# Designing a minibinder against an Imm33-like protein

The starting design was a 94-residue minibinder that laid its β-strands against a bacterial Imm33-like domain-containing protein.

Target sequence: MTQPVLLGASRSIIDGSAEWPIHGLRHRAEGQTSGWYVWSGELSDADDFFQPWHHEHFLEQWPELAHLLDLPPGSRFLVAPGHEDHWEDPALLDV

Starting binder: GKYKLTLYARFRNEKGTSRFSGVAVVFPADGDKLYLPLEAEKLEEIDADAIRKAFAKVNFSPDDLLVESVLSLVRLAAEIYGREGRILVKVTLQ

A model of the two together, with the target as the first chain:
């Protein structure tokens, strides 16, 4: 039986108002989370900056980013029209 | 200035080579913002001609000031952040 998989997304990602570029980073998966965090604009450490969101809903709203969720823990990405970049950041695995 | 420019860039330093990957967000005075992807195997390959070719790919005809402004922004970002490698940079010029 599969359990829902969650990621963290900023409000603008969830409500569809996000402007490019869109960023992502992936920590180790834990419990029901994949370790992904996706946002637009300035990254914030506010407790409510990221909200939990189902992978399924993210894929429905952001199908152009779906392939990026296959990247392993420790990955980061940045995407804008005509531009896609991703790289490894091992420090993400120490959290 | 006449243009607002924001550059998102990553510099990759591998054995003396400074590879560049980025996107400039250009805010013209009288139009929608424009996303200008820039990629080079060597940073010094980002010159005025390369920038004009990048604008051509997005069907935009830049004036000389815009080309020089984008070039200056790339060079400034490289001077400040280029040694660090794989660092994502956000720099705004107005």
């Amino acid at each position: 039986m599969t359990q829902p998989v969650l990621l963290g997304a900023s409000r603008s990602i969830i409500d569809g108002s996000a402007e490019w570029p869109i960023h992502g980073l992936r920590h180790r998966a834990e419990g029901q989370t994949s370790g992904w965090y996706v946002w637009s604009g300035e990254l914030s450490d506010a407790d409510d900056f990221f909200q939990p969101w189902h992978h399924e809903h993210f894929l429905e709203q952001w199908p152009e980013l779906a392939h990026l969720l296959d990247l392993p823990p420790g990955s980061r990405f940045l995407v804008a029209p005509g531009h896609e970049d991703h790289w490894e950041d091992p420090a993400l695995l120490d959290v | 200035g006449k243009y607002k420019l924001t550059l998102y860039a990553r510099f990759r330093n591998e054995k003396g080579t400074s590879r560049f990957s980025g996107v400039a967000v250009v805010f013209p005075a009288d139009g929608d913002k424009l996303y200008l992807p820039l990629e080079a195997e060597k940073l010094e390959e980002i010159d005025a001609d390369a920038i004009r070719k990048a604008f051509a790919k997005v069907n935009f005809s830049p004036d000389d000031l815009l080309v020089e402004s984008v070039l200056s922004l790339v060079r400034l970002a490289a001077e400040i952040y280029g040694r660090e490698g794989r660092i994502l940079v956000k720099v705004t010029l107005q």

The binder's second strand ran alongside the target's His83, to which Gly22 made a backbone hydrogen bond. Nearby, binder Val23 rested on target Ala80 and His83, and binder Pro37 on target Gly82 and His83. Binder Tyr8 packed against the target's Pro21 and Leu78, Tyr35 against its Trp20 and Pro81, and Leu88 against its Leu78 and Trp87. Binder Arg10 lay on the same Trp87 and formed a salt bridge with target Asp85, while binder Lys33 and Lys90 paired with target Glu19 and Glu42, respectively.

All structures and outcomes here came from computation, not experiment. Each step modified the best design so far, the incumbent, and was compared with it. Replacements always refer to the binder.

## The face of the binder's sheet

The first step put alanine in place of Tyr8, histidine in place of Arg10 and alanine in place of Gly22. Our model estimated that binding fell sharply, and it found no reliable placement for the binder. An aromatic ring, a salt bridge and the site of the backbone hydrogen bond had been altered together, so none could be singled out.

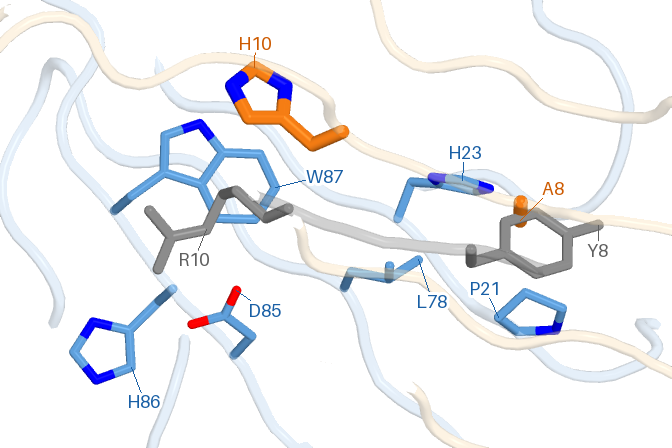
Alanine at binder position 8 and histidine at 10 near target Pro21, Leu78, Asp85 and Trp87, with old side chains gray, new ones orange and target residues blue. In every panel, a dashed line is a polar contact in that particular model; the discussion ignores those that don't recur across predictions.

Valine in place of Lys33, phenylalanine in place of Tyr35 and glutamate in place of Leu88 came next. Together they were predicted to be about affinity-neutral, and the incumbent stayed. Phe35 still packed on target Trp20 and Pro81, suggesting that the tyrosine hydroxyl was dispensable. Val33 lost the salt bridge to target Glu19, whereas Glu88 gained one to target Arg76 and a hydrogen bond to target Trp87, though it left Leu78. Gains and losses may have cancelled.

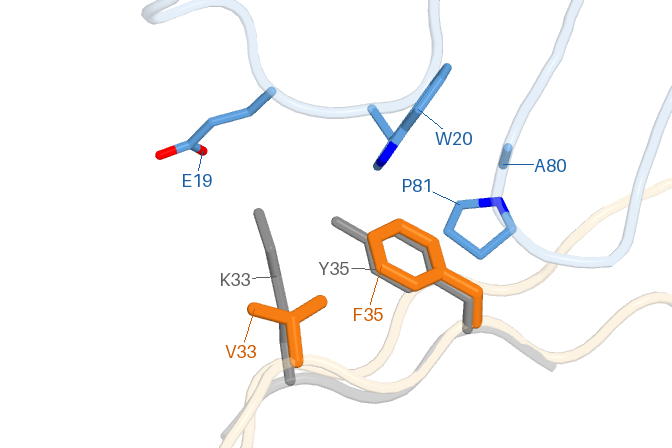
Phenylalanine at binder position 35 and valine at 33, with target Glu19, Trp20 and Pro81.

Leucine in place of Gly22, on its own, greatly weakened the predicted association relative to the incumbent. No convincing complex emerged. Glycine has no side chain, and leucine's bulk probably prevented the close approach needed for the backbone hydrogen bond to target His83.

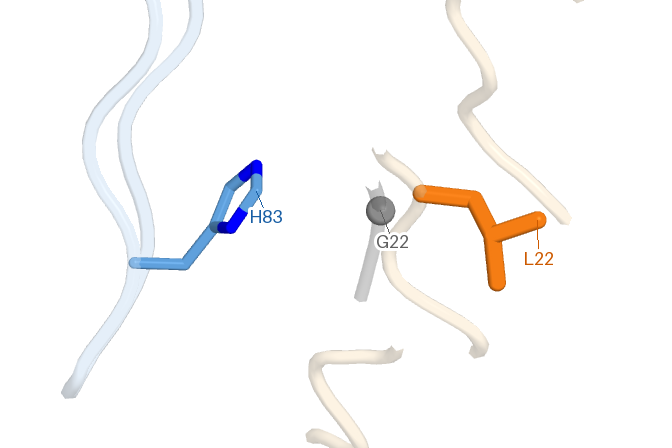
Leucine at binder position 22, with target His83.

When glutamine in place of Tyr8 was modeled, the complex was strongly destabilized and the binder's position became uncertain. A flexible, polar amide was presumably a poor substitute for a broad ring over the nonpolar Pro21 and Leu78 of the target.

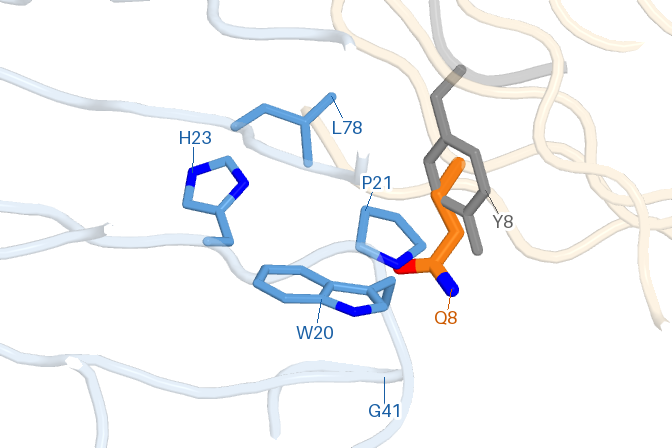
Glutamine at binder position 8, with target Pro21, His23 and Leu78.

With arginine in place of Tyr35, the binder was predicted to be much looser, with no dependable pose. Target Trp20 and Pro81 had accommodated both tyrosine and phenylalanine, so they seemed to favor an uncharged ring over a long, charged chain.

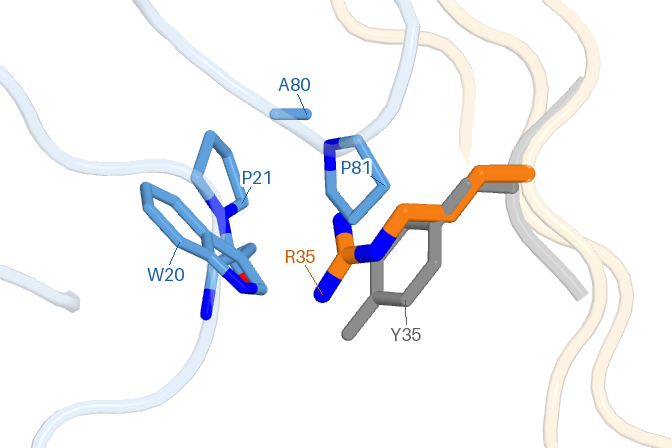
Arginine at binder position 35, overlaid on the earlier pose, with target Trp20 and Pro81.

The following step put phenylalanine in place of Arg10. The model estimated a large loss of binding and could not settle the binder on the target. A phenyl ring could in principle pack on target Trp87, but it could not pair with target Asp85, which probably mattered.

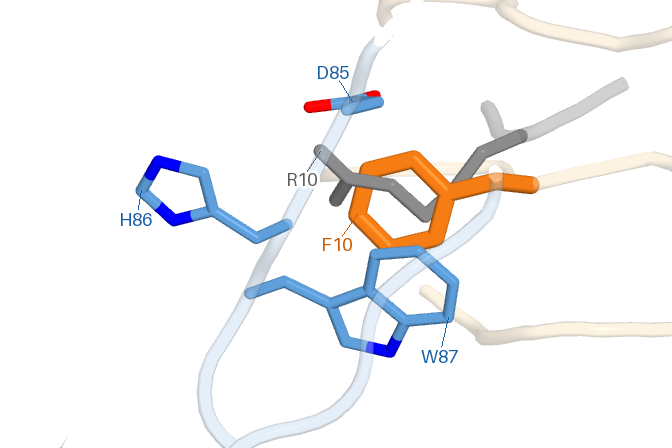
Phenylalanine at binder position 10, with target Asp85 and Trp87.

Glutamine in place of Tyr8, threonine in place of Val23 and asparagine in place of Lys33 made a strongly affinity-reducing combination in the prediction. Again there was no credible pose. Gln8 had done this alone, so little could be learned about adding a hydroxyl beside target Ala80 or removing the charge facing target Glu19.

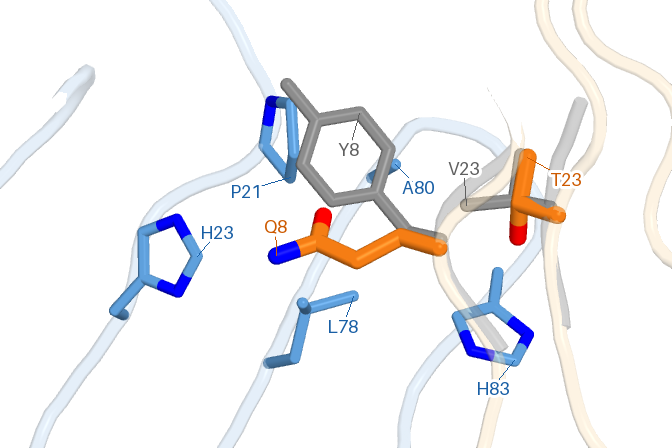
Glutamine at binder position 8 and threonine at 23, overlaid on the earlier pose, with target Pro21, Leu78, Ala80 and His83.

## Positions outside the contact surface

Glutamate in place of Phe27 greatly strengthened the predicted association, and this design became the incumbent. Neither residue at this second-strand position made steady contact with the target. Elsewhere, binder Arg86 gained a backbone hydrogen bond to target Trp87 and packed on target Pro90. The effect was apparently indirect, perhaps through the binder's own fold or seating.

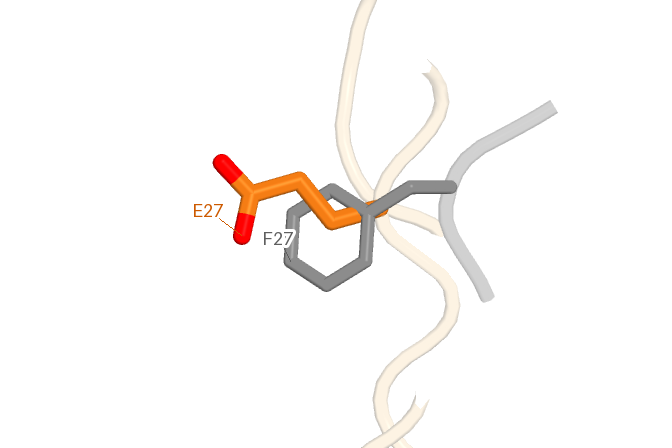
Glutamate at binder position 27, with no target residue close enough to draw.

When lysine in place of Glu39, alanine in place of Leu73 and proline in place of Ile87 were modeled together, the complex was stabilized, and all three were carried forward. Position 39, in the third strand, and position 73, in a helix, had no steady target contact, while the binder's new loop residue Pro87 only grazed target Trp87. Binder Arg10 added packing on target Asp85, but the new contacts of binder Arg86 disappeared. Proline may have stiffened the loop, although the contacts did not clearly explain the gain.

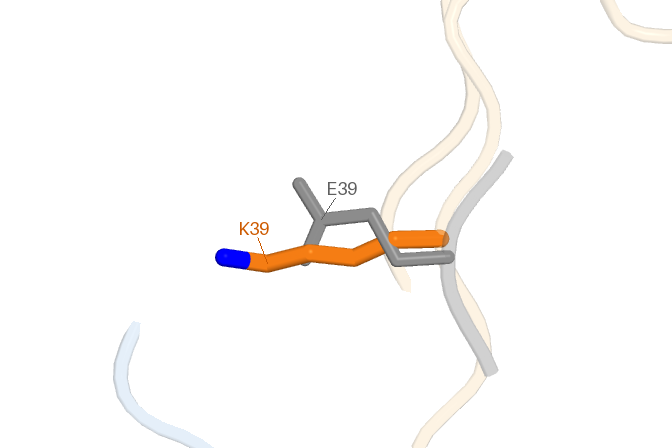
Lysine at binder position 39, with no target residue close enough to draw.

## The target strands around Asp85 and Trp87

With histidine in place of Arg10, the binder was predicted to be looser than the incumbent. His10 still packed on target Asp85 and Trp87, but the salt bridge to Asp85 became an ordinary hydrogen bond. A shorter, mostly neutral side chain apparently did only part of arginine's job.

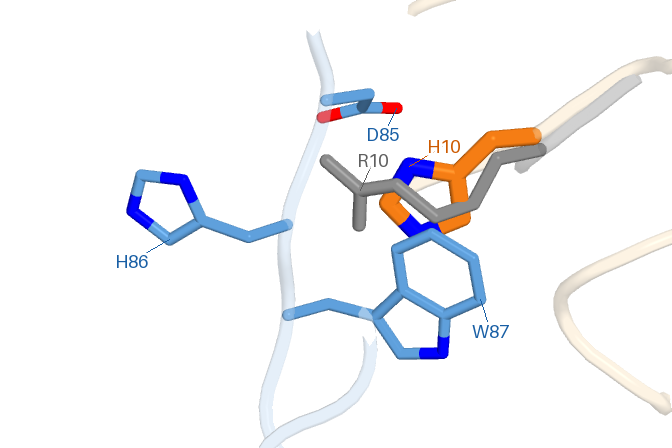
Histidine at binder position 10, with target Asp85 and Trp87.

The next step put glutamine in place of Arg10, alanine in place of Ser21 and leucine in place of Pro87. Our model estimated that binding was greatly diminished. The binder shifted, with Gln10 leaving target Asp85 to hydrogen-bond with target His23. Ala21 lay on target Trp87, and Leu87 just brushed target Arg76 and Asp89. Binder Gly22 lost its bond to target His83, and binder Tyr8 left target Leu78. The new contacts did not appear to make up for the original arrangement.

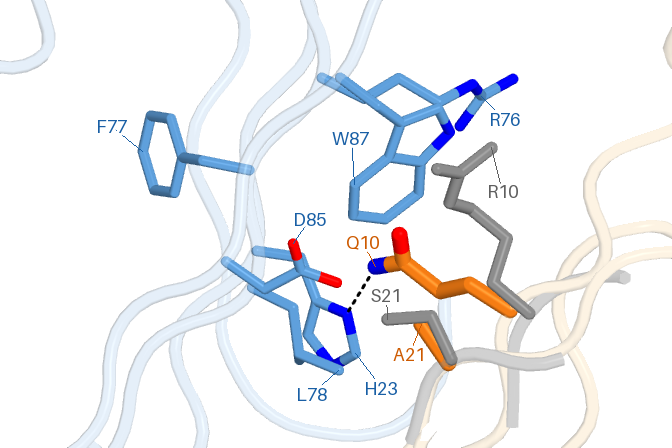
Glutamine at binder position 10 and alanine at 21, with the old binder overlaid on the new pose, near target His23, Leu78, Asp85 and Trp87.

Tryptophan in place of Tyr8, arginine in place of Leu88 and methionine in place of Lys90 were together predicted to be strongly affinity-reducing. Trp8 kept the tyrosine's target partners, which by then included His23, and also reached Gly41. Arg88, however, gave up packing on target Trp87 and brought a positive charge near target Arg76. Met90 touched target Glu42 but could not form a salt bridge. These electrostatic changes were plausible causes, though neither was tested alone.

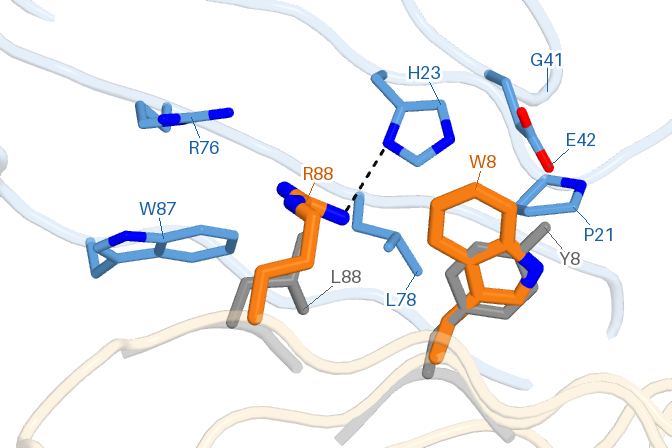
Tryptophan at binder position 8 and arginine at 88, with target Pro21, His23, Arg76, Leu78 and Trp87.

Isoleucine in place of Val89 left the predicted association about the same and was not kept. Although this fourth-strand position lay between two contacting residues, neither side chain steadily touched the target. Side chains alternate faces along a strand, so the extra carbon probably pointed away.

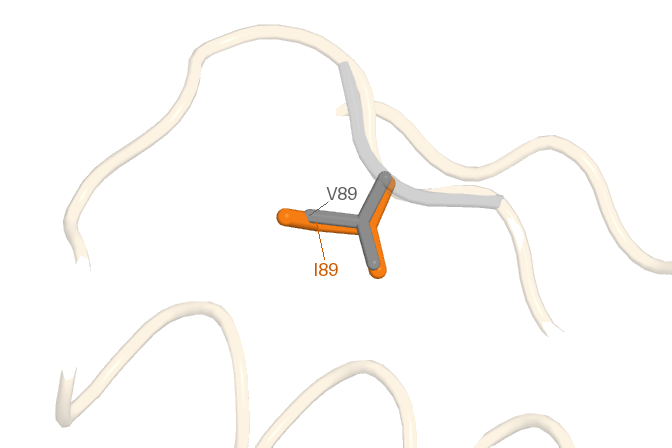
Isoleucine at binder position 89, with no target residue close enough to draw.

## The target loop from Glu19 to Pro21

When isoleucine in place of Val25, arginine in place of Lys33 and isoleucine in place of Tyr35 were modeled, the complex was destabilized. Ile25 packed more fully on target Pro21, and Arg33 kept the salt bridge to target Glu19 while adding a hydrogen bond to the backbone of Trp20. Ile35 retained target Pro81 but lost Trp20, and binder Val23 lost target Ala80. The missing ring may have outweighed the added contacts.

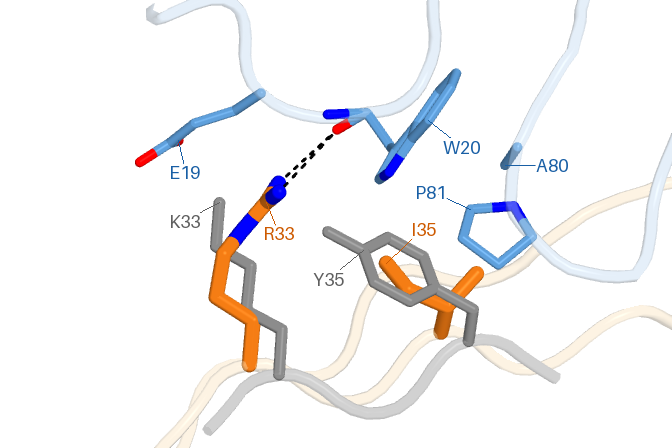
Isoleucine at binder position 35 and arginine at 33, with target Glu19, Trp20 and Pro81.

## Asp85 and the surrounding interface

With asparagine in place of Ser21, valine in place of Leu43 and glutamate in place of Ser72, the binder was predicted to be tighter, and it became the incumbent. Ser21 had only skimmed target His83 and Asp85, whereas the longer Asn21 hydrogen-bonded to Asp85. Position 43, in a loop, and position 72, in a helix, made no steady target contact. The new bond was the most visible explanation, but its contribution was not isolated.

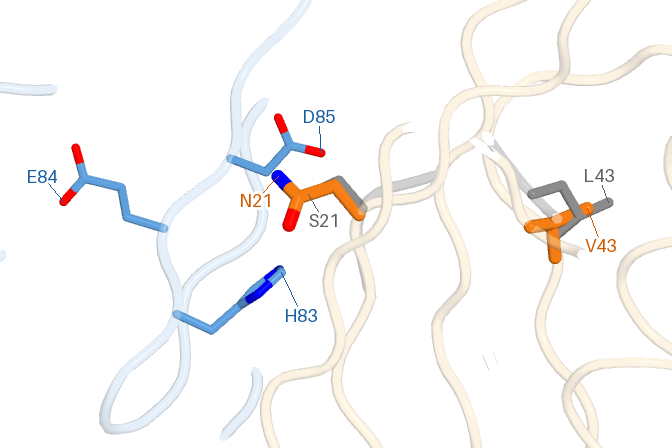
Asparagine at binder position 21 and valine at 43, with target His83, Glu84 and Asp85.

Another step put tryptophan in place of Arg10, and the model estimated a large drop in binding. Trp10 hydrogen-bonded to target His23 and packed widely, on target Trp39, Arg76, Leu78 and Trp87 as well. Yet the salt bridge to target Asp85 was gone, the binder shifted, and its Gly22 and Val23 lost hold of target His83. The similar shift seen with Gln10 suggested that arginine helped keep the strands aligned.

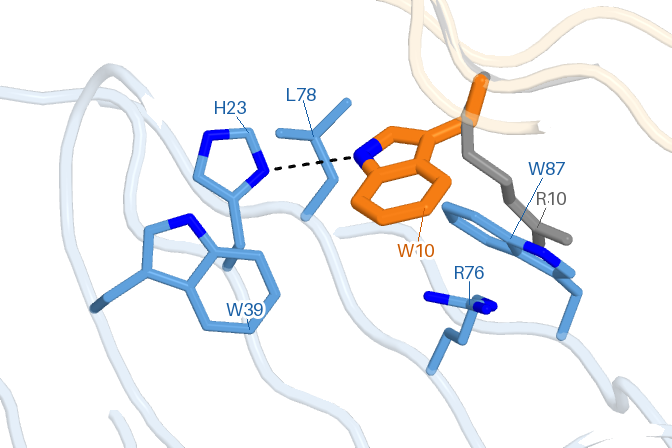
Tryptophan at binder position 10, with the old binder overlaid on the new pose, near target His23, Trp39, Arg76, Leu78 and Trp87.

Valine in place of Tyr8, methionine in place of Arg10 and asparagine in place of Gly22 formed a variant with far lower predicted affinity. No trustworthy pose was found. It lacked the ring over target Pro21, the charge facing target Asp85 and the free space beside target His83, and any of these losses might have sufficed.

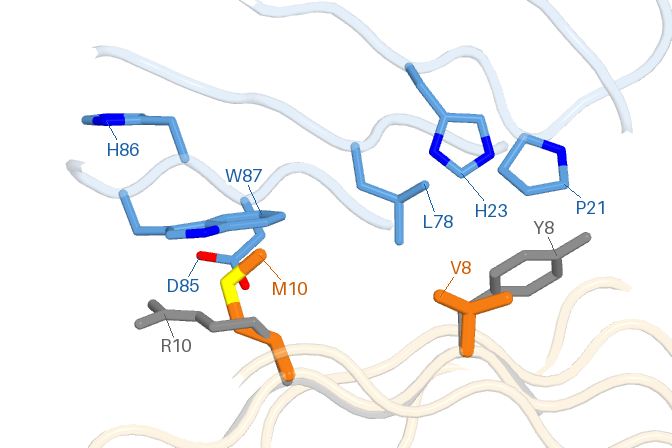
Methionine at binder position 10 and valine at 8, overlaid on the earlier pose, with target Pro21, Leu78, Asp85 and Trp87.

Relative to the incumbent, lysine in place of Arg10, glutamine in place of Tyr35 and threonine in place of Pro37 greatly weakened the predicted association. The binder could not be placed reliably. Lysine kept the charge but lacked arginine's flat guanidinium group, while the other replacements put polar groups where rings had packed on target Trp20, Pro81, Gly82 and His83.

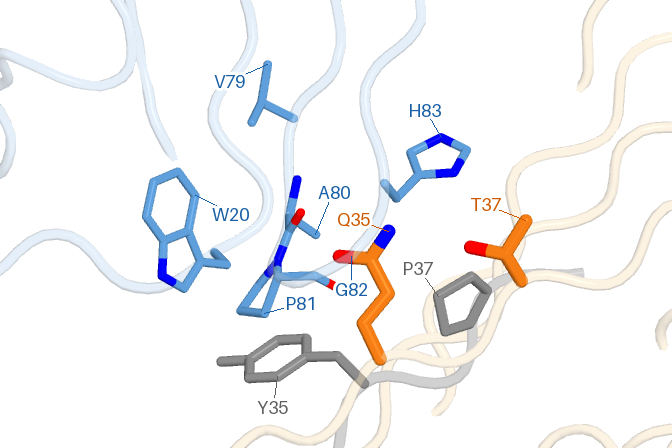
Glutamine at binder position 35 and threonine at 37, overlaid on the earlier pose, with target Trp20, Pro81, Gly82 and His83.

When lysine in place of Arg10, lysine in place of Tyr35 and methionine in place of Leu88 were modeled, the complex was strongly destabilized and had no well-defined pose. Lys35 echoed the earlier arginine by offering a charge to target Trp20 and Pro81, which might alone have explained the result. The effects of Lys10 and Met88 remained unresolved.

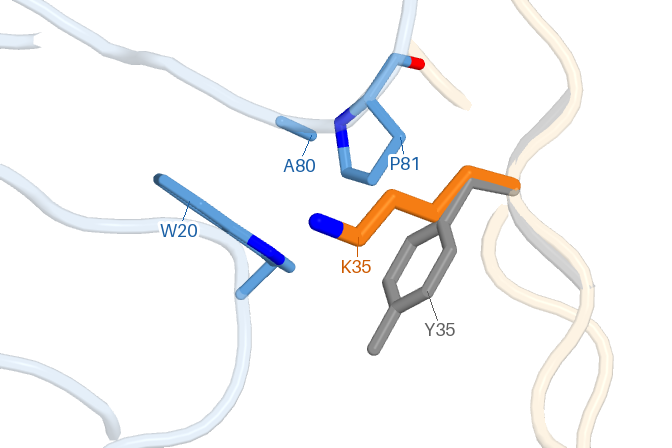
Lysine at binder position 35, overlaid on the earlier pose, with target Trp20, Ala80 and Pro81.

## What the target favored

The best design overall carried Asn21, Glu27, Lys39, Val43, Glu72, Ala73 and Pro87. Its modeled interface was confident, and it was predicted to bind far better than the start.

Final binder: GKYKLTLYARFRNEKGTSRFNGVAVVEPADGDKLYLPLKAEKVEEIDADAIRKAFAKVNFSPDDLLVESVLEAVRLAAEIYGREGRPLVKVTLQ

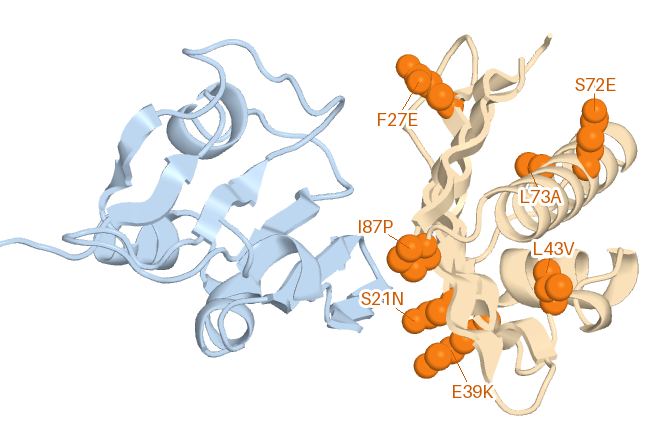
The final complex, with the target pale blue, the binder pale orange and side chains that differ from the start as orange spheres.

The predictions favored keeping the binder's central residues. These were Arg10, bridging to target Asp85 while lying on Trp87; Gly22, allowing a close backbone approach to target His83; Tyr8, covering target Pro21, His23 and Leu78; and tyrosine, or possibly phenylalanine, at position 35 against target Trp20 and Pro81.

Around them, the favored design had compact nonpolar Val23 and Pro37 beside target His83, Pro87 and Leu88 on target Trp87, and Asn21 hydrogen-bonding to target Asp85. Binder Lys33 and Lys90 met the target's glutamates, although Lys33 appeared replaceable in one combination. Glutamate at binder position 27 gave a large predicted gain without steadily touching the target.

The predictions argued against bulk at binder position 22, against losing the aromatic rings at 8 and 35, and against trading the charge at 10 for more packing. More tentatively, they disfavored a positive charge at position 88, next to the target's Arg76.